Improving a nanobody against a DRBM domain-containing protein, one replacement at a time

The target is a DRBM domain-containing protein from Clupeocephala, and the stretch used here may be only one domain of it.

Target sequence: NEELPLLSAPPQVLKESGPPHMKSFLTRVSVGEFSAEGEGNSKKLSKKRAALSILQDLKKLPFTPLPRLNSPRPPTSR

Starting nanobody sequence: QVQLVETGGGLVQPGGSLKLSCAASGSISSFDLTGWYRQAPGKQRELVATMLDDGTTLSEDSVKGRFTISRDNAKNTVYLQMNSLKPEDTAVYYCNALGLSYYTALYWGQGTQVTVSS

Everything that follows is computed rather than measured: the structures are predicted, and the binding outcomes are labels derived from interface scores on those structures.

The first step makes two replacements in the starting nanobody, L52D+L100M. L52, in CDR2, rests against the target's K48 and L52, while L100, in CDR3, rests against P11 and V29. The double replacement outperforms the starting design in silico and becomes the template. D52 now forms a salt bridge with K48, and M100 keeps its old neighbors while adding K47 and A51. The whole pose also shifts, and the binder's R45 gains a hydrogen bond to the backbone of the target's L58. An acid facing a lysine is a plausible source of the gain, but the two replacements came together, so neither can claim it.

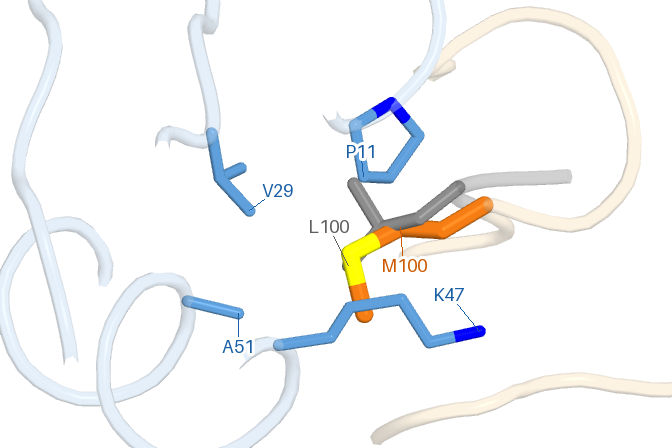
Close-up of L100M, with the old side chain in gray, the new one in orange and the target's P11, V29, K47 and A51 in blue. These views use one predicted model apiece and draw its polar contacts as dashes; the description keeps to bonds found in a majority of the models.

Next comes L58Y+L98F. L58, in CDR2, sits at the edge of contact with the target's Q56, and L98, in CDR3, lies against L55. The pair is disfavored by the calculation, so the template stands. That is not for want of new contacts: Y58 reaches L52 and hydrogen-bonds to Q56, and F98 touches V31, A51 and L55. The binder's R45, however, loses its hydrogen bonds to the backbone of L58 and L61, which may be part of the cost. The step cannot say which replacement is to blame.

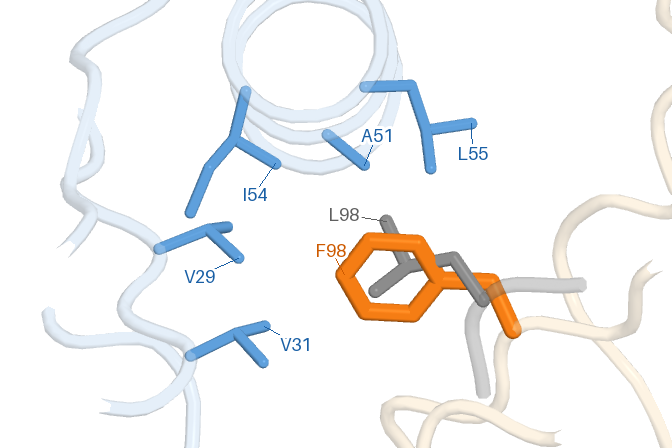
Close-up of L98F with the target's V29, V31, A51, I54 and L55.

L98A tests the same CDR3 position alone, trimming the leucine that lies against the target's L55 down to a single methyl group. Predicted affinity falls sharply, and the template is kept. The model no longer settles on a trustworthy pose, so there are no new contacts to read. The likely reason is lost hydrophobic bulk: alanine is too small to fill the space leucine occupied.

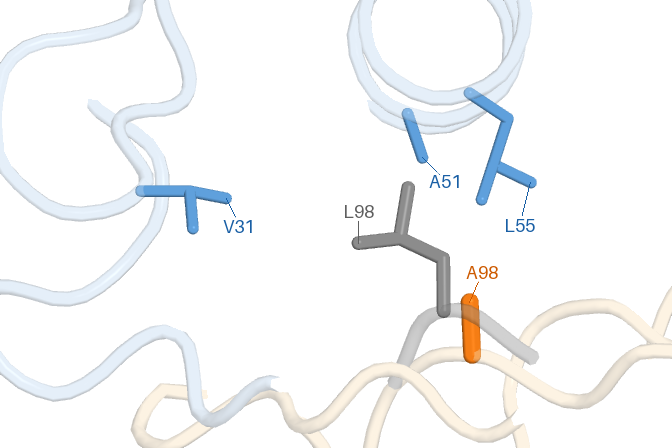
Close-up of L98A with the target's V31, A51 and L55.

L106D moves further along CDR3. L106 lies against the target's V31 and L61, two hydrophobic side chains. With the acid in its place the design ranks far lower, and the template does not change. Here too the prediction gives no dependable pose. A charged carboxylate among greasy neighbors, with no lysine recorded as its partner, probably pays a high price for leaving water.

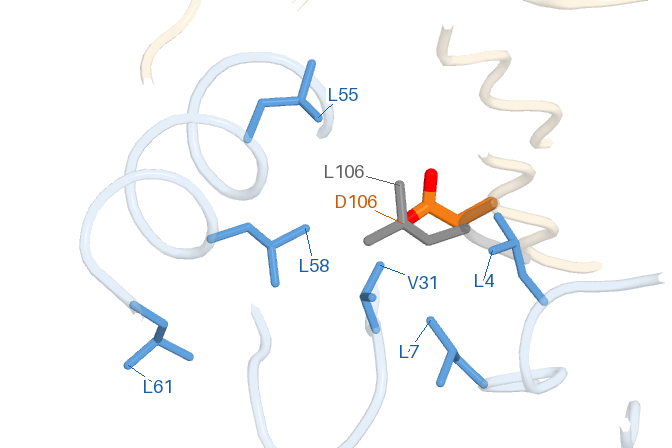
Close-up of L106D with the target's L4, L7, V31, L55, L58 and L61.

Y102H concerns a CDR3 residue that does little at the interface, since Y102 only brushes the target's P10. Predicted affinity is essentially unchanged, and the template stays as it was. H102 brushes P10 in the same way. With so little contact before or after, exchanging one aromatic ring for another has little to act on.

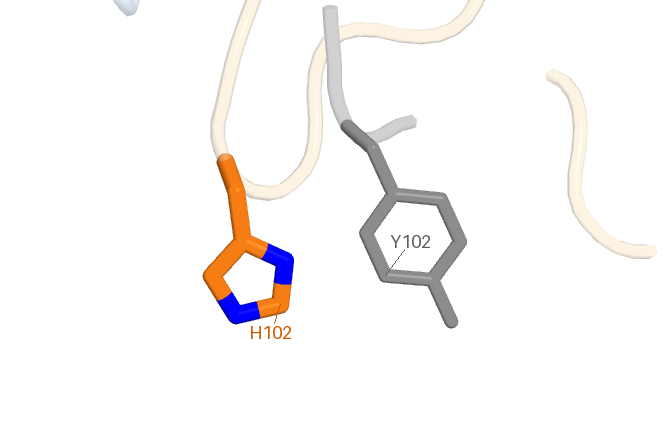
Close-up of Y102H, where no target residue is close enough to be drawn.

Y103D is the neighboring replacement. Y103, also in CDR3, makes only marginal contact with the target's L7 and S8. The calculation sees no real difference, and the template is retained. D103 hovers near S8, A9 and P10 instead, again without firm contact, while R45 loses its hydrogen bond to the backbone of L58. In this context the tyrosine seems to contribute too little for its loss to show.

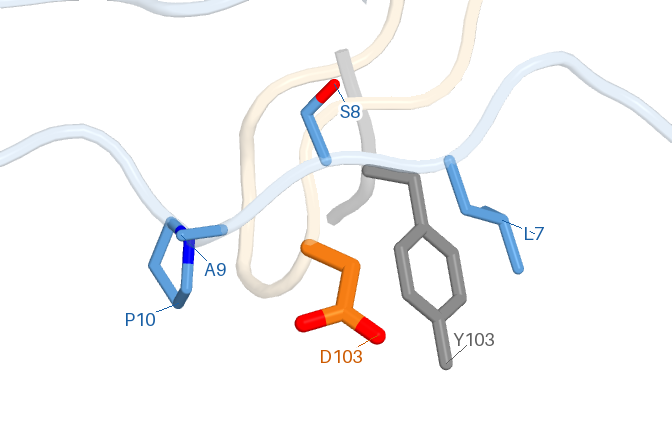
Close-up of Y103D with the target's L7, S8, A9 and P10.

L98I+Y102W pairs a subtle change with a bulky one. L98 still lies against the target's L55, and Y102 still only brushes P10. The combination underperforms badly in silico, so neither replacement is carried forward. The predicted pose is not reliable enough to show what either new side chain does. Isoleucine is as greasy as leucine but branches closer to the backbone, and tryptophan is larger than tyrosine; either shape change could be responsible, and nothing here separates them.

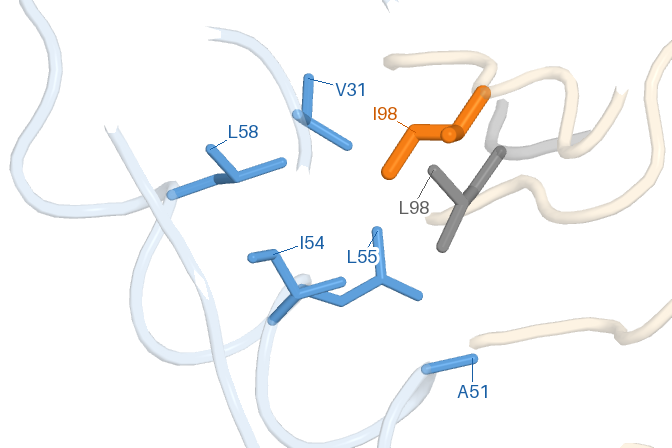
Close-up of L98I with the target's V31, A51, I54, L55 and L58.

D32F removes a charge from CDR1, where D32 forms a salt bridge with the target's K47. Predicted affinity drops steeply, and the template keeps its aspartate. No pose emerges with confidence, so the fate of F32 is unknown. The simplest inference is electrostatic: phenylalanine cannot answer the lysine's positive charge.

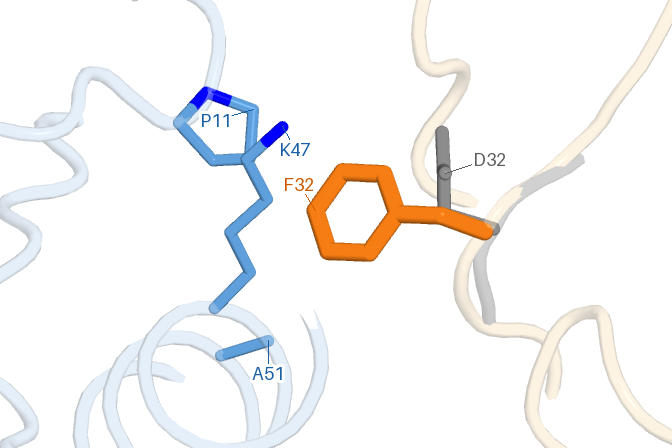
Close-up of D32F with the target's P11, K47 and A51.

Y103F returns to CDR3 and removes only the hydroxyl group from a tyrosine that sits loosely near the target's L7 and S8. The design ranks level with the template, which remains in place. F103 stays just as loosely near the same two residues. Elsewhere, the binder's Q1 comes to rest on L4, and R45 loses its hydrogen bond to the backbone of L58. The hydroxyl appears dispensable, in keeping with the absence of any recorded hydrogen bond from it.

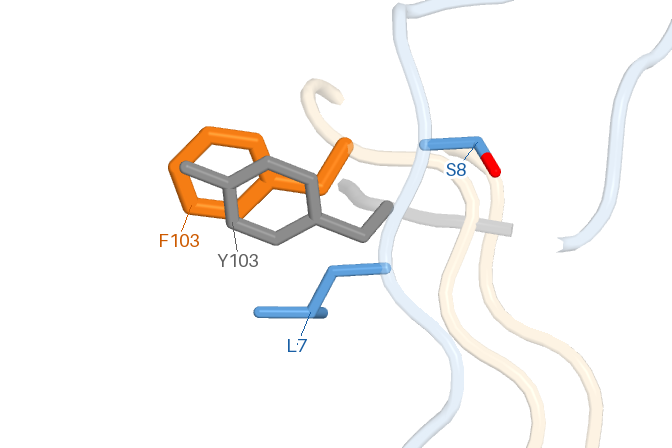
Close-up of Y103F with the target's L7 and S8.

Y102P puts a proline where the tyrosine only grazes the target's P10. This replacement is favored by the calculation, and P102 joins the template. The contacts do not explain why: P102 grazes P10 just as lightly, and the binder's Y37 even loses its contact with L58. Proline restricts the backbone, so a stiffer CDR3 loop is one possible explanation, but it is only a guess.

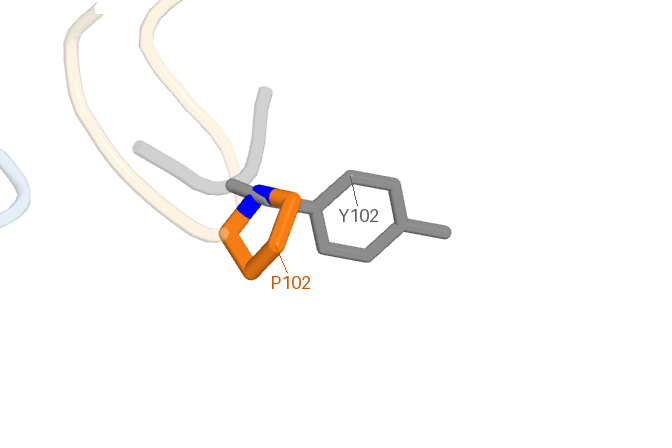
Close-up of Y102P, where no target residue is close enough to be drawn.

T104N touches a more deeply engaged part of CDR3. T104 pairs backbone to backbone with the target's S8, lies against that same residue, and uses its side chain to hydrogen-bond to the backbone of A9. With asparagine there, the design ranks far below the template, which keeps its threonine. The computed pose cannot be trusted, so the new contacts are unknown. Asparagine is also polar, so polarity alone is evidently not enough; its larger, differently shaped side chain may not suit the space threonine fills.

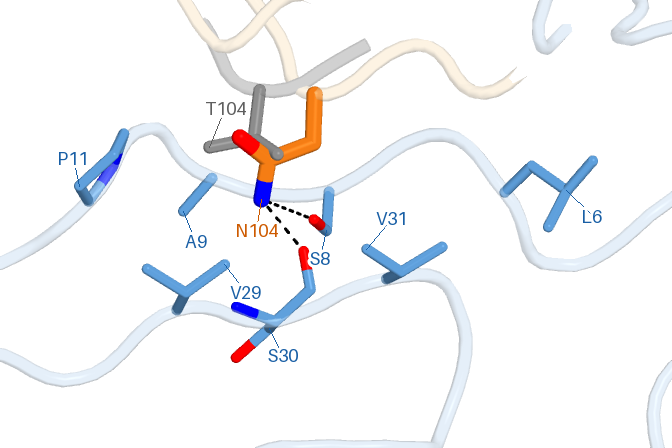
Close-up of T104N with the target's L6, S8, A9, P11, V29, S30 and V31.

P102D+Y107I changes two CDR3 positions. P102 only skirts the target's P10, whereas Y107 rests on P5. Predicted affinity is lower, and the template is unchanged. D102 still skirts P10, but I107 makes no lasting contact with the target. The framework residues Y37 and W108 gain contact with L58, and Q44 with K59, while L33 loses L55. Losing the aromatic contact with P5 may hurt, though the proline was removed in the same step and could matter as much.

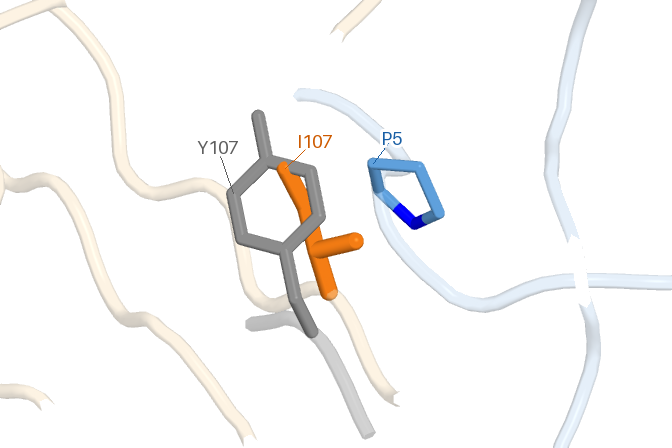
Close-up of Y107I with the target's P5.

D52E lengthens an acidic side chain in CDR2 without changing its charge. D52 lies against the target's K48 and forms a salt bridge with it. The longer acid ranks lower, so aspartate stays in the template. E52 keeps both the contact and the salt bridge, but the neighboring D54 loses its own salt bridge with K44, while Y37 regains L58. The extra length may disturb how this acidic cluster meets the lysines, so charge alone does not settle the matter.

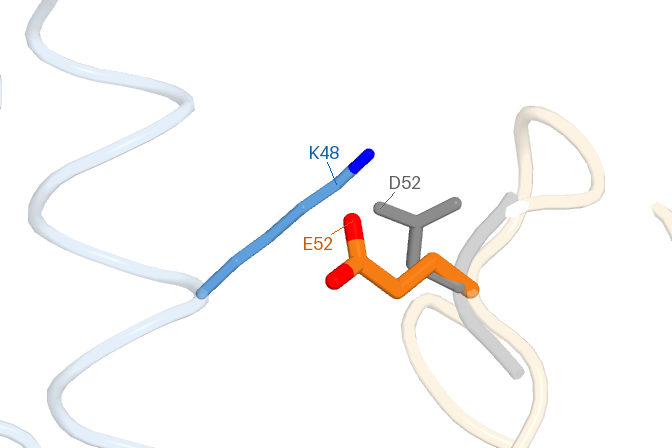
Close-up of D52E with the target's K48.

Y103D is tried again, now in a template that carries P102. In this setting Y103 rests properly against the target's P10. This time the replacement is disfavored by the calculation, and the tyrosine stays. D103 makes only glancing contact with S8 and P10. Tyrosine's ring can lie against a proline in a way a small charged group cannot, which may be why the same replacement costs more here than it did before.

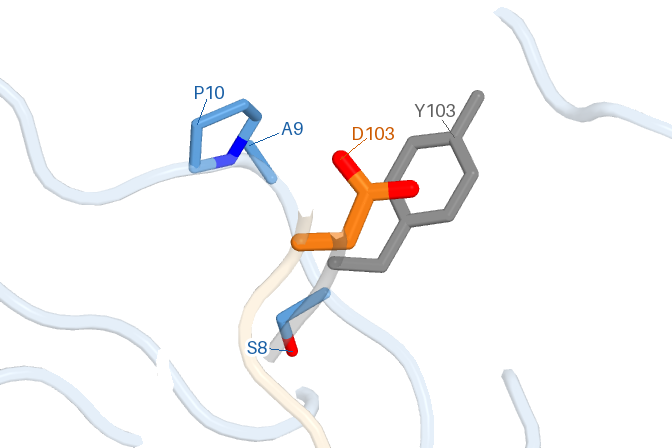
Close-up of Y103D with the target's S8, A9 and P10.

L98G strips the side chain from the CDR3 leucine, which in this template lies against both A51 and L55 of the target. Predicted affinity collapses relative to the template, which is kept. G98 has no steady contact with the target, and the binder settles into a different pose. Glycine offers no hydrophobic surface and loosens the backbone, so a lost anchor is the natural inference.

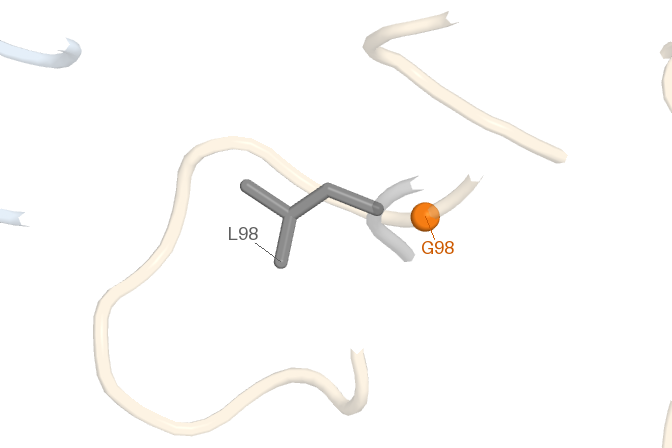
Close-up of L98G, with the old binder laid onto the new pose and no target residue close enough to be drawn.

L33F enlarges a hydrophobic side chain in CDR1. L33 lies against the target's A51, L52 and L55, all on one helix. The replacement outperforms the template in silico, and F33 is carried forward. It holds all three contacts and adds K48, while L58 of the binder gains Q56 and L98 gives up A51. The larger aromatic ring probably covers more of the helix than leucine could.

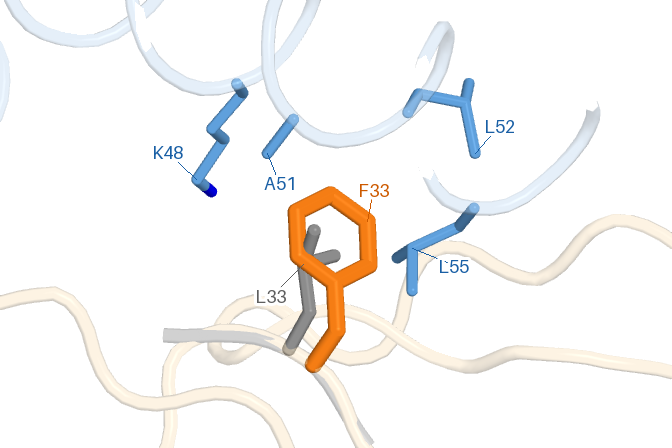
Close-up of L33F with the target's K48, A51, L52 and L55.

N96Q lengthens a polar side chain at the start of CDR3, where N96 comes only marginally near the target's L55. Predicted affinity holds steady, and the template keeps its asparagine. Q96 is just as marginal. The two side chains share the same chemistry, and neither has a firm contact to win or lose.

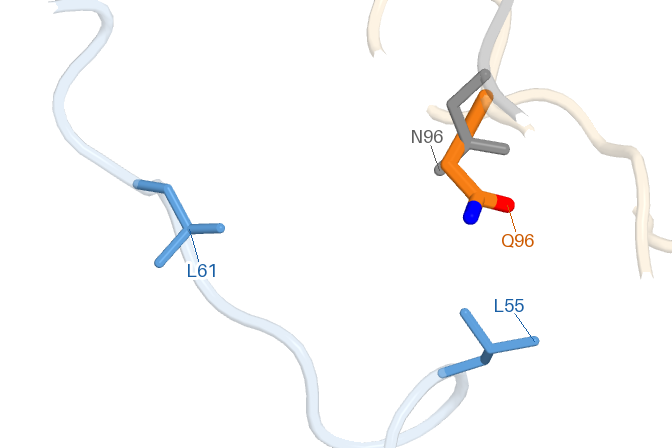
Close-up of N96Q with the target's L55 and L61.

L58T swaps a greasy CDR2 side chain for a smaller, more polar one. L58 lies against L52 and Q56 of the target. The design ranks about equal to the template, which is left alone. T58 keeps only a faint contact with L52 and loses Q56. The leucine's contacts, at the edge of the site, seem to add little to the prediction.

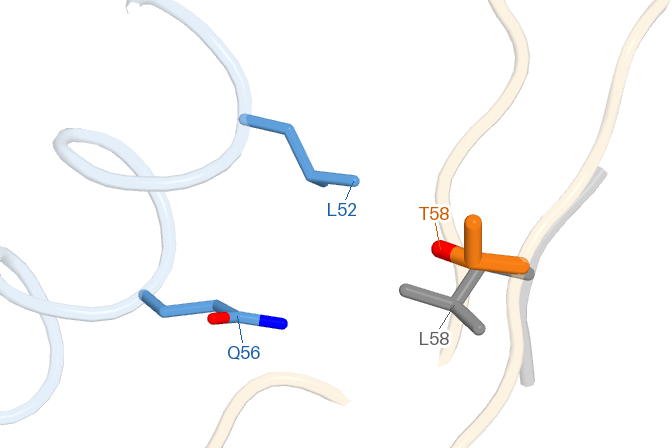
Close-up of L58T with the target's L52 and Q56.

L98F+P102L revisits two CDR3 positions together. L98 lies against the target's L55, and P102 grazes P10. The pair ranks lower than the template, which survives intact. F98 spreads over V29, V31, A51 and L55, and T104 gains V31, yet D32 loses its salt bridge with K47 and Y103 loses P10. Phenylalanine's extra bulk may push other contacts out of place, but removing the proline could also contribute.

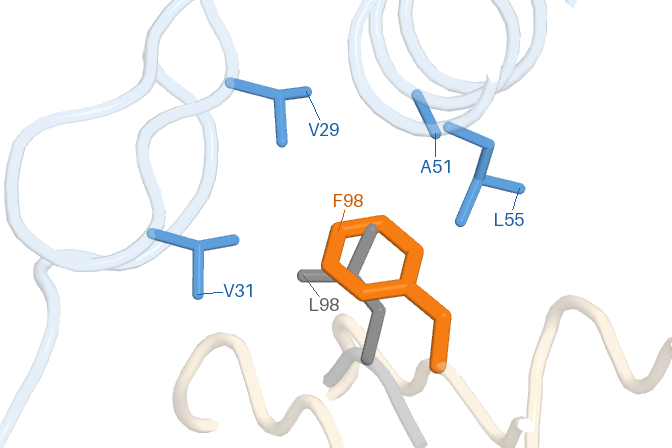
Close-up of L98F with the target's V29, V31, A51 and L55.

The best design overall is therefore the template that came out of L33F. It carries L33F, L52D, L100M and Y102P, and its predicted affinity is far higher than that of the starting nanobody, though the interface itself is modelled with only moderate confidence.

Final nanobody sequence: QVQLVETGGGLVQPGGSLKLSCAASGSISSFDFTGWYRQAPGKQRELVATMDDDGTTLSEDSVKGRFTISRDNAKNTVYLQMNSLKPEDTAVYYCNALGMSPYTALYWGQGTQVTVSS

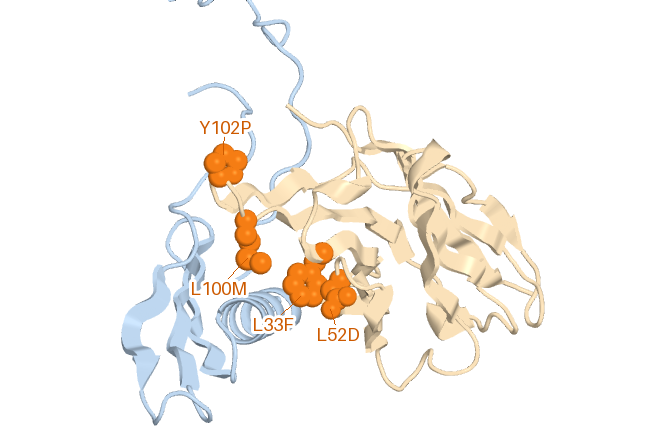
The whole final complex, with the target in pale blue, the binder in pale orange and the side chains that differ from the start as orange spheres.

Taken together, the predictions favor a binder that sets greasy side chains against the target's helix at A51, L52 and L55, and acids against the lysines beside them. At position 33 a large aromatic does better than leucine. Position 98 wants leucine itself: alanine and glycine are both far too small, and isoleucine and phenylalanine fared badly too, though only alongside other replacements. Position 106 also calls for a greasy side chain, and an acid there is heavily penalized.

For the lysines, D32 facing K47 looks essential, at least when the alternative is phenylalanine. Aspartate at 52 is preferred to glutamate opposite K48, so length matters as well as charge. D53 and D54 also form salt bridges with the lysines in the final model, but neither was varied. Methionine at 100 has good contacts, but it arrived with D52 and was never tested alone.

Along the target's N-terminal loop, threonine at 104 should stay, since it pairs with S8 and A9 and asparagine fails badly in its place. An aromatic at 103 is the safer choice: phenylalanine matched tyrosine, while aspartate went from harmless to costly once tyrosine rested on P10. Tyrosine at 107 touches P5 and is worth keeping, though its only replacement was tested in a pair. Proline at 102 helps for reasons the contacts do not show. Positions 58 and 96 look more forgiving, since threonine and glutamine respectively changed little there.

What to avoid, then, is shrinking the leucine at 98, placing a charge among the greasy residues around 106, or removing the acid that meets K47. Nor is more contact always better: phenylalanine at 98 touched more of the target both times, and both designs ranked lower.